# Antibody Fv variants against the Bacillota Veg protein

Target, Veg protein: MLEKNNLAKIRKNVEDCVGKKVILKANKGRKKTTIREGILEEAYPSLFVVRISNQFDSVRRVSYTYSDILTETVEVTICDDQERQTKIS

Starting Fv, with each chain numbered sequentially: VH: QITLKESGPTLVKPTQTLTLTCTFSGFSPGTIVYRDSWIRQPPGKALEWLASINDTGRIRNNPSLKSRLTVTKDTSKNQVVLTMTNMDPVDTATYYCARELILTNLVSFLAIWGQGTLVTVSS VL: DIQMTQSPSSLSTSVGDRVTITCRASQDIGNSLAWYQQKPGKAPKLLIYAASTLQSGVASRFSGSGSGTDFTFTISSLQPEDVATYFCQQDLLFPYTFGQGTKLEIK

The two are predicted to dock like this:
């Protein structure tokens, strides 16, 4: 089915971003947007994990499904060494 | 602008190992997510995708050829190398490298191709 | 693997004519299809991606349409420099697969 194929395509493109610095923009309903920065740590068959460091040098991991990208529940933007950005959400 | 060039032997004997190098020169315009692919075209036949490697070293292989293919990347030399073992006359083809740009989560395309190198496999 | 079937295999027509080439995928690929031009002895050149999006620097006489399994490539008014082989490629799933091509000639 097309929706299943779109998730597979999102997954393959997210896999190719493993190890990169990302900006996560989570849409939590009306006018509640959170922005986080982290490293795309791993891509698993149904979800991917971003590692976020807070101001106390602790490490926090958050996960999202590929459906979260498809439905725009989370937007993922890749950053490079020159601060250029590519939105892969 | 970025330029890709394939180099390596043009004649290989059956059972030998082929090593091809793709050398990238110039600068890519602002694209930060990409794959570099090896693709071949037997004379008069369709193109066949062989393998890809991305900027962090993730490798993908055509399952029909997986046991014969090795792809490596040397970012310090701006090179991607294809090794293909146990060559056979049916592997005679023009071999291309190409850069795939990943524009969004659902949009990518093989934007930039090398000129290709013909590899003939015969005794 | 997703098989890509093109038709016709060859086509001979006149300068100024409208050219239509079709590509069929063995399963639904959405809009994950690209069209390439390849002149003899040259590398493929990307013309169209995402089924209908024209690549930068490509002449506006080239267009693509379709989604799912049936796709069409059109040259609105054939020019002499358009003599080439044209082929489609799906990029939904690995392994990427290509149509066998349509050889376009001017009579």
């Amino acid at each position: 089915m097309l929706e299943k194929n779109n998730l597979a395509k999102i997954r393959k493109n997210v896999e190719d971003c493993v190890g990169k610095k990302v900006i996560l923009k989570a849409n939590k309903g009306r006018k509640k947007t959170t922005i986080r920065e982290g490293i795309l740590e791993e891509a698993y068959p149904s979800l991917f994990v971003v590692r976020i460091s807070n101001q106390f040098d602790s490490v926090r991991r958050v996960s999202y499904t590929y459906s979260d990208i498809l439905t725009e529940t989370v937007e993922v933007t890749i950053c490079d060494d020159q601060e250029r950005q590519t939105k892969i959400s | 602008q970025i330029t890709l060039k394939e180099s390596g032997p043009t004649l290989v004997k059956p059972t030998q190992t082929l090593t091809l190098t793709c050398t990238f020169s110039g600068f890519s315009p602002g694209t930060i997510v990409y794959r570099d692919s090896w693709i071949r075209q037997p004379p008069g036949k369709a193109l066949e995708w062989l393998a890809s490697i991305n900027d962090t070293g993730r490798i993908r292989n055509n399952p029909s050829l997986k046991s014969r293919l090795t792809v490596t990347k040397d970012t310090s030399k701006n090179q991607v190398v294809l090794t293909m073992t146990n060559m056979d006359p049916v592997d005679t083809a023009t071999y291309y490298c190409a850069r795939e740009l990943i524009l969004t989560n659902l949009v990518s395309f093989l934007a930039i191709w090398g000129q290709g190198t013909l590899v003939t496999v015969s005794s | 693997d997703i098989q890509m079937t093109q038709s016709p295999s060859s086509l001979s027509t006149s300068v100024g004519d409208r050219v239509t080439i079709t590509c069929r995928a063995s399963q639904d690929i959405g809009n994950s299809l690209a069209w390439y031009q390849q002149k003899p002895g040259k590398a493929p050149k990307l013309l169209i991606y995402a089924a209908s999006t024209l690549q930068s620097g490509v002449a506006s006489r080239f267009s693509g349409s379709g989604s799912g399994t049936d796709f069409t490539f059109t040259i609105s008014s054939l020019q002499p420099e358009d003599v080439a082989t044209y082929f489609c490629q799906q990029d939904l799933l690995f392994p990427y697969t290509f149509g066998q091509g349509t050889k376009l000639e001017i009579k």

All structures here were modeled, and every effect on binding should be read as a prediction rather than a measurement.

## Light S32Q

With the starting Fv as the template, the predicted binding outcome for light S32Q was a loss. The CDR-L1 serine had only grazed target K9, whereas glutamine lay against it and hydrogen-bonded to target N6 and K9. These added contacts did not explain the decline, and serine stayed.

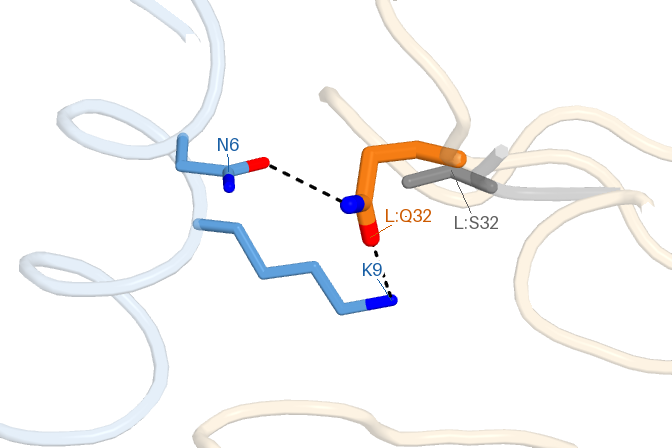
Light S32Q is shown with the old side chain in gray, the new one in orange, and target N6 and K9 in blue. These views use one predicted model apiece and draw its polar contacts as dashes; the text goes by what most predictions agree on, which may be fewer bonds.

## Heavy N54A and light G30S

The mutant combining heavy N54A and light G30S had a far tighter predicted grip. In CDR-H2, alanine gave up asparagine's hydrogen bond to the target D16 backbone but still touched that residue. Nearby heavy T56 picked up a bond to the same backbone and settled against target D16 and C17, perhaps because alanine left it room.

In CDR-L1, glycine had only brushed target L2, while serine hydrogen-bonded to target N5. Neither replacement could be credited alone, and both entered the template.

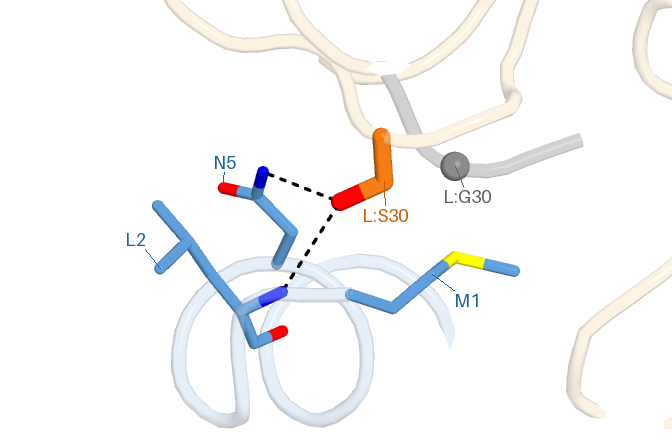
Light G30S is shown with target M1, L2 and N5.

## Heavy R35E

Grafting heavy R35E onto the template greatly loosened its predicted grip. The CDR-H1 arginine had formed a salt bridge with target D16 and a hydrogen bond to target N13, despite lying near the positive target K12. The mutant could not be placed reliably, so repulsion between glutamate and target D16 was only a plausible explanation. Arginine was retained.

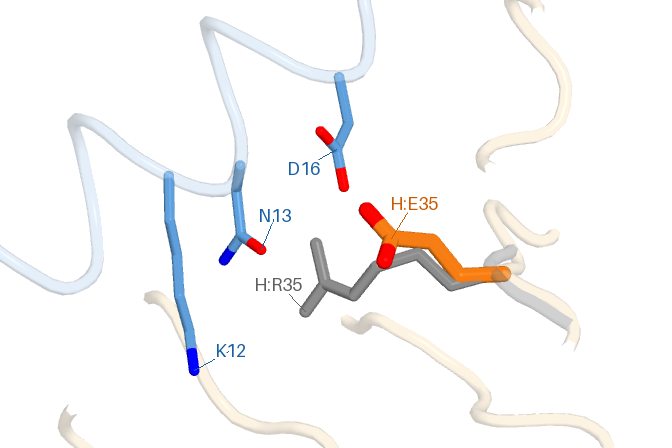
Heavy R35E is laid onto the template's pose beside target K12, N13 and D16.

## Light N31I

Light N31I was predicted to be unfavorable for binding and was dropped. Neither side chain at this CDR-L1 position made steady contact with the target, but neighboring light S30 lost its hydrogen bond to target N5. The branched, nonpolar isoleucine may have disturbed the loop that presented the serine.

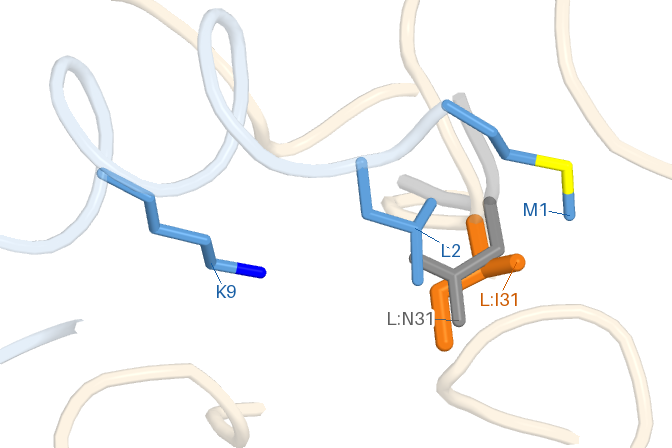
Light N31I is shown with target M1, L2 and K9.

## Heavy T56G

Taken on its own, heavy T56G appeared binding-neutral in the models. Threonine had hydrogen-bonded to the target D16 backbone and rested against target D16, C17 and K20; glycine merely skimmed target D16 and V18. Heavy R58 also exchanged its salt bridges for a hydrogen bond to the target E15 backbone. The lost contacts seemed dispensable or compensated, but with no gain the template kept threonine.

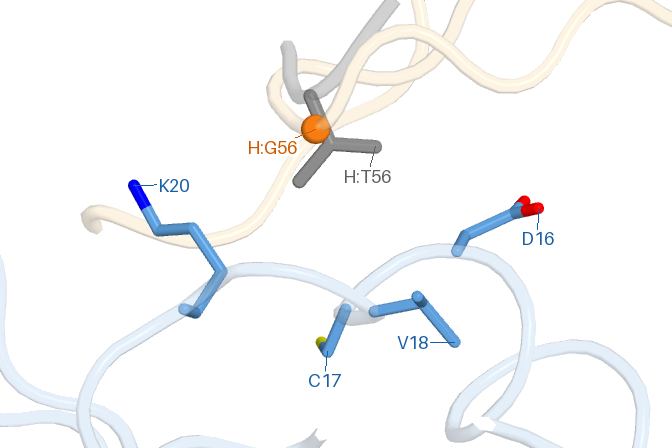
Heavy T56G is shown with target D16, C17, V18 and K20.

## Heavy R35K

Against the template, the computed binding outcome for heavy R35K was a large loss. Lysine preserved the salt bridge to target D16 and the hydrogen bond to target N13, yet the pose shifted. Heavy T56 lost its packing with target D16, heavy N105 its packing with target I10, and light S30 its bond to target N5. Positive charge alone seemed insufficient, possibly because arginine's reach and flat guanidinium group set the binding geometry. Lysine was not kept.

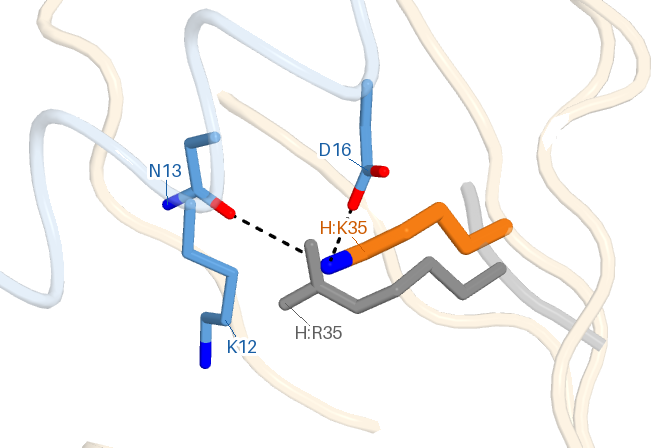
Heavy R35K is shown with target K12, N13 and D16.

## Heavy N105S

The heavy N105S mutant's predicted grip was tighter, and it became the template. In CDR-H3, serine kept asparagine's contact with target I10 and its hydrogen bonds to target N13 and the I88 backbone, while shedding its packing with target I69 and I88. Heavy V33 also eased away from target T86, and light S32 from target K9. A smaller polar residue may have made the same bonds with less strain, though the contacts alone did not explain the gain.

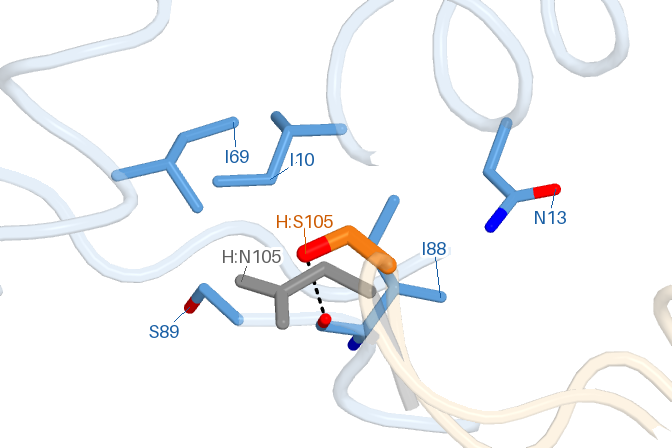
Heavy N105S is shown with target I10, N13, I69, I88 and S89.

## Heavy D55H

Grafting heavy D55H onto the template improved its predicted grip, and the replacement was carried forward. Aspartate had formed a salt bridge with target K20. Histidine instead lay against target C17 and K20 and hydrogen-bonded to the target D16 backbone. CDR-H1 also engaged target T86, through hydrogen bonds from heavy T31 and the heavy I32 backbone and through contact with heavy V33. A ring able both to pack and to hydrogen-bond apparently suited this site better than a charge pair.

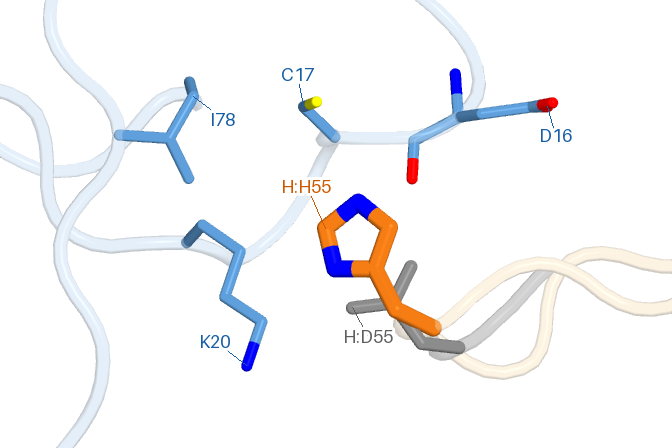
Heavy D55H is shown with target D16, C17, K20 and I78.

## Heavy T104Y

Heavy T104Y had essentially no effect on predicted binding. The CDR-H3 threonine had made only glancing contact with target N13 and I88, whereas tyrosine leaned against target I88. That extra nonpolar contact brought no evident benefit, so threonine remained.

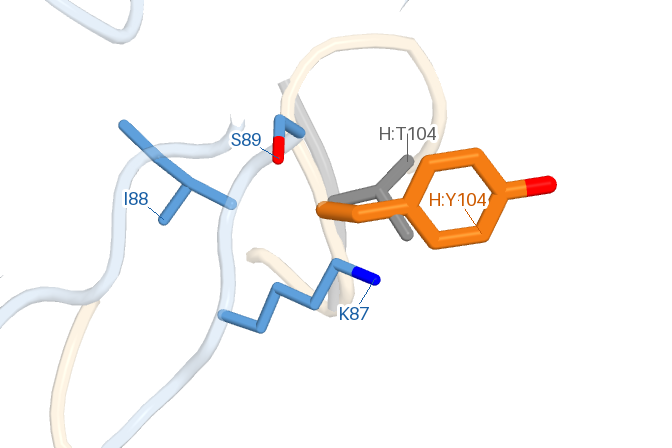
Heavy T104Y is shown with target K87, I88 and S89.

## Heavy S28L

By itself, heavy S28L appeared neutral for modeled binding. Neither serine nor leucine at this CDR-H1 position engaged the target consistently, which fitted the outcome. The template was unchanged.

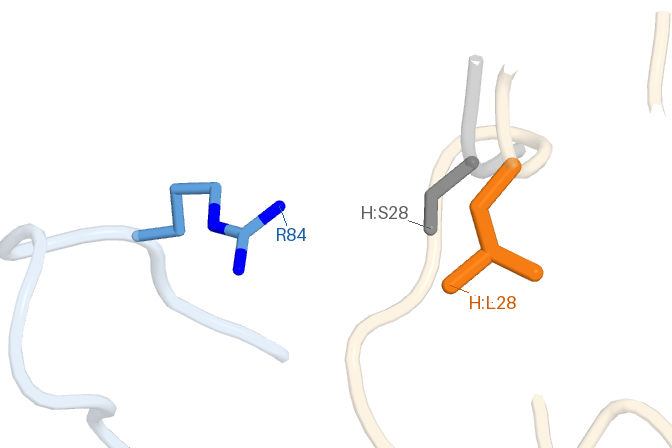
Heavy S28L is shown with target R84.

## Heavy R60K and light S30R

The predicted outcome for heavy R60K with light S30R was a large loss of binding relative to the template. Heavy R60 had formed salt bridges with target E15 and D16 and a hydrogen bond to the target K12 backbone, while light S30 had bonded to target N5. The mutant gave no trustworthy pose. Lysine might have failed to span arginine's partners, or the new arginine might have crowded CDR-L1, but the effects could not be separated. Both replacements were dropped.

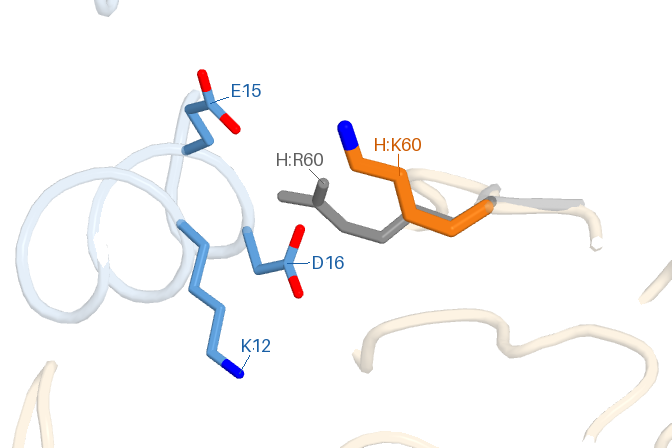
Heavy R60K is laid onto the template's pose beside target K12, E15 and D16.

## Heavy R58K

The heavy R58K mutant's computed grip was about as tight as before. Lysine still rested against target E15 and D16 but lacked arginine's salt bridges to them. As with heavy T56G, losing these bridges seemed to cost little, perhaps because heavy R60 already paired with the same acids. The template kept arginine.

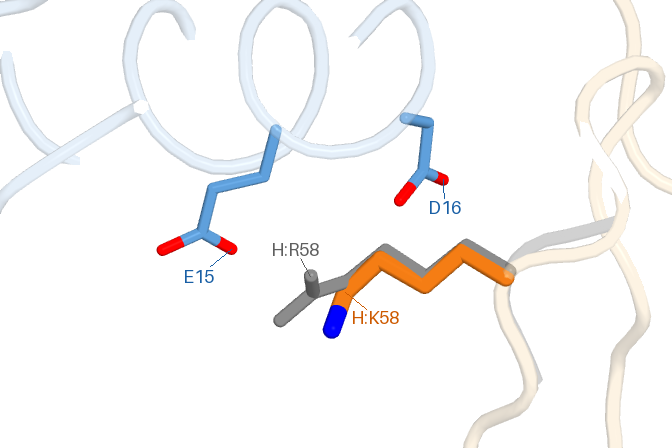
Heavy R58K is shown with target E15 and D16.

## Heavy R60N

Introducing heavy R60N into the template loosened its predicted grip. The short, neutral asparagine scarcely reached target D16, forfeiting the salt bridges to target E15 and D16 and the bond to the target K12 backbone. Light S30 also lost its bond to target N5. This acidic patch seemed to call for a long, positive side chain, and arginine stayed.

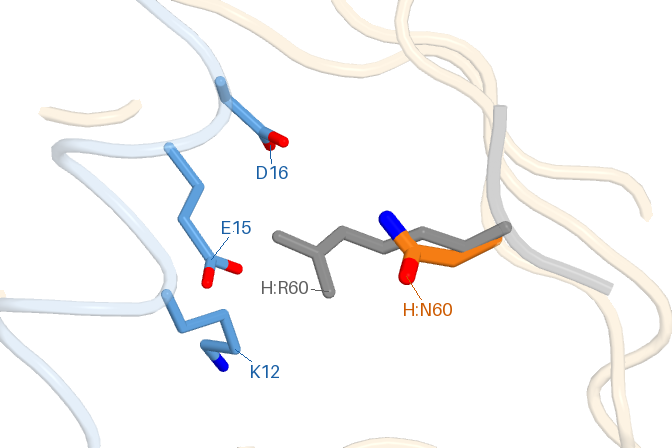
Heavy R60N is shown with target K12, E15 and D16.

## Heavy I102E and light F94M

Together, heavy I102E and light F94M were unfavorable for predicted binding. Glutamate traded isoleucine's packing against target N13 for a hydrogen bond, and methionine lay along target K12 as phenylalanine had. Heavy R35, T56 and R58 gained contacts, but heavy I32 withdrew from target C79, D80 and R84. That lost strand packing may have outweighed the gains. Neither replacement could be blamed alone, and neither was kept.

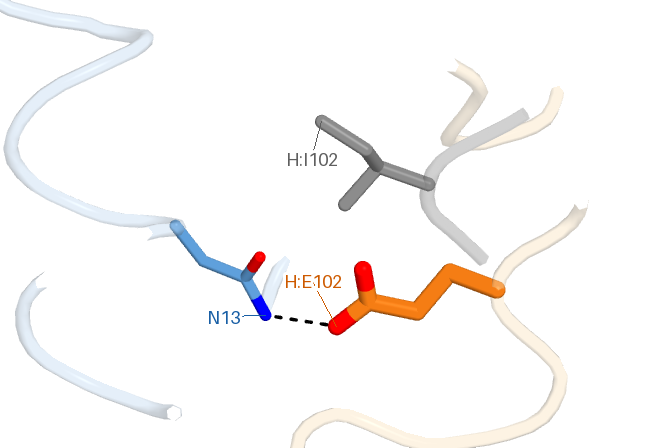
Heavy I102E is shown with target N13.

## Heavy R35Y

Taken alone, heavy R35Y appeared to disfavor modeled binding strongly and was set aside. Tyrosine touched and hydrogen-bonded to target D16, but lacked arginine's salt bridge and its bond to target N13. Heavy L106 and light D91 gained contacts with target K9. However, heavy R60 lost its bond to the target K12 backbone, heavy I102 its packing with target N13, and light D28 a bond to target N5. The rigid, neutral ring seemed to unsettle the wider interface.

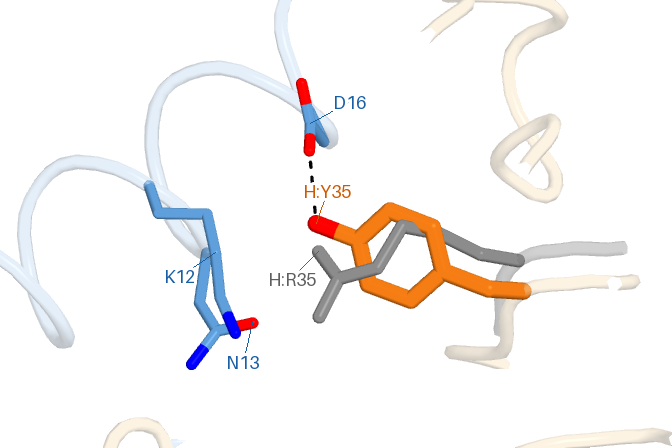
Heavy R35Y is shown with target K12, N13 and D16.

## Heavy R35T

Compared with the template, heavy R35T gave a predicted loss of binding. Threonine only brushed target D16, with neither the salt bridge nor the bond to target N13. The loss was milder than with glutamate, lysine or tyrosine, suggesting that a gap here cost less than a mismatched larger residue. Arginine again stayed.

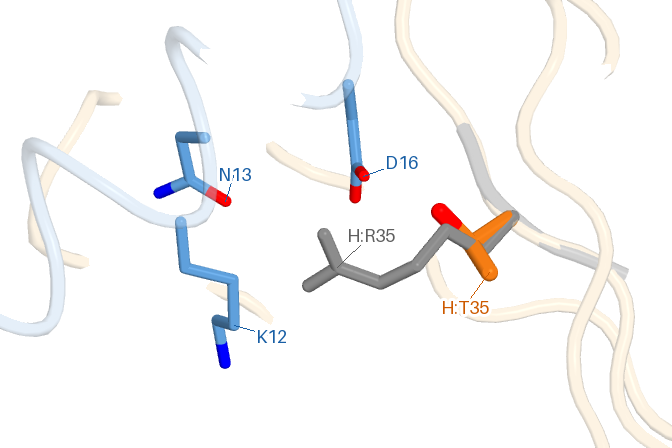
Heavy R35T is shown with target K12, N13 and D16.

## The resulting Fv and the target's preferences

The best design carried heavy N54A, D55H and N105S with light G30S. Its interface was modeled with confidence, and its predicted binding was far better than that of the starting Fv.

Final Fv: VH: QITLKESGPTLVKPTQTLTLTCTFSGFSPGTIVYRDSWIRQPPGKALEWLASIAHTGRIRNNPSLKSRLTVTKDTSKNQVVLTMTNMDPVDTATYYCARELILTSLVSFLAIWGQGTLVTVSS VL: DIQMTQSPSSLSTSVGDRVTITCRASQDISNSLAWYQQKPGKAPKLLIYAASTLQSGVASRFSGSGSGTDFTFTISSLQPEDVATYFCQQDLLFPYTFGQGTKLEIK

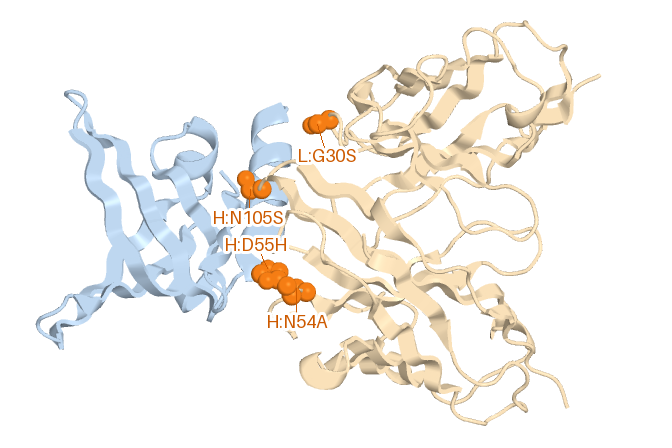
The final complex is shown with the target in pale blue, the Fv in pale orange, and side chains that differ from the start as orange spheres.

The predictions most clearly favored arginine at heavy 35 and 60, facing the target helix from K12 to D16. Every replacement tried at heavy 35 lost ground, even lysine, as did asparagine at heavy 60. Around these anchors, the models preferred histidine to aspartate at heavy 55, beside target C17 and K20, and a small polar serine at heavy 105, beside target I10 and I88. Alanine at heavy 54 and serine at light 30 were favored as a pair.

Nonpolar heavy I32 and V33 covered the target's strand residues, while light D91, F94 and Y96 met target K9 or K12, though none was varied alone. Heavy 28, 56, 58 and 104 tolerated the replacements tried without benefit. The predictions argued against glutamine at light 32, isoleucine at light 31, and heavy I102E combined with light F94M, and above all against giving up the arginines at heavy 35 and 60.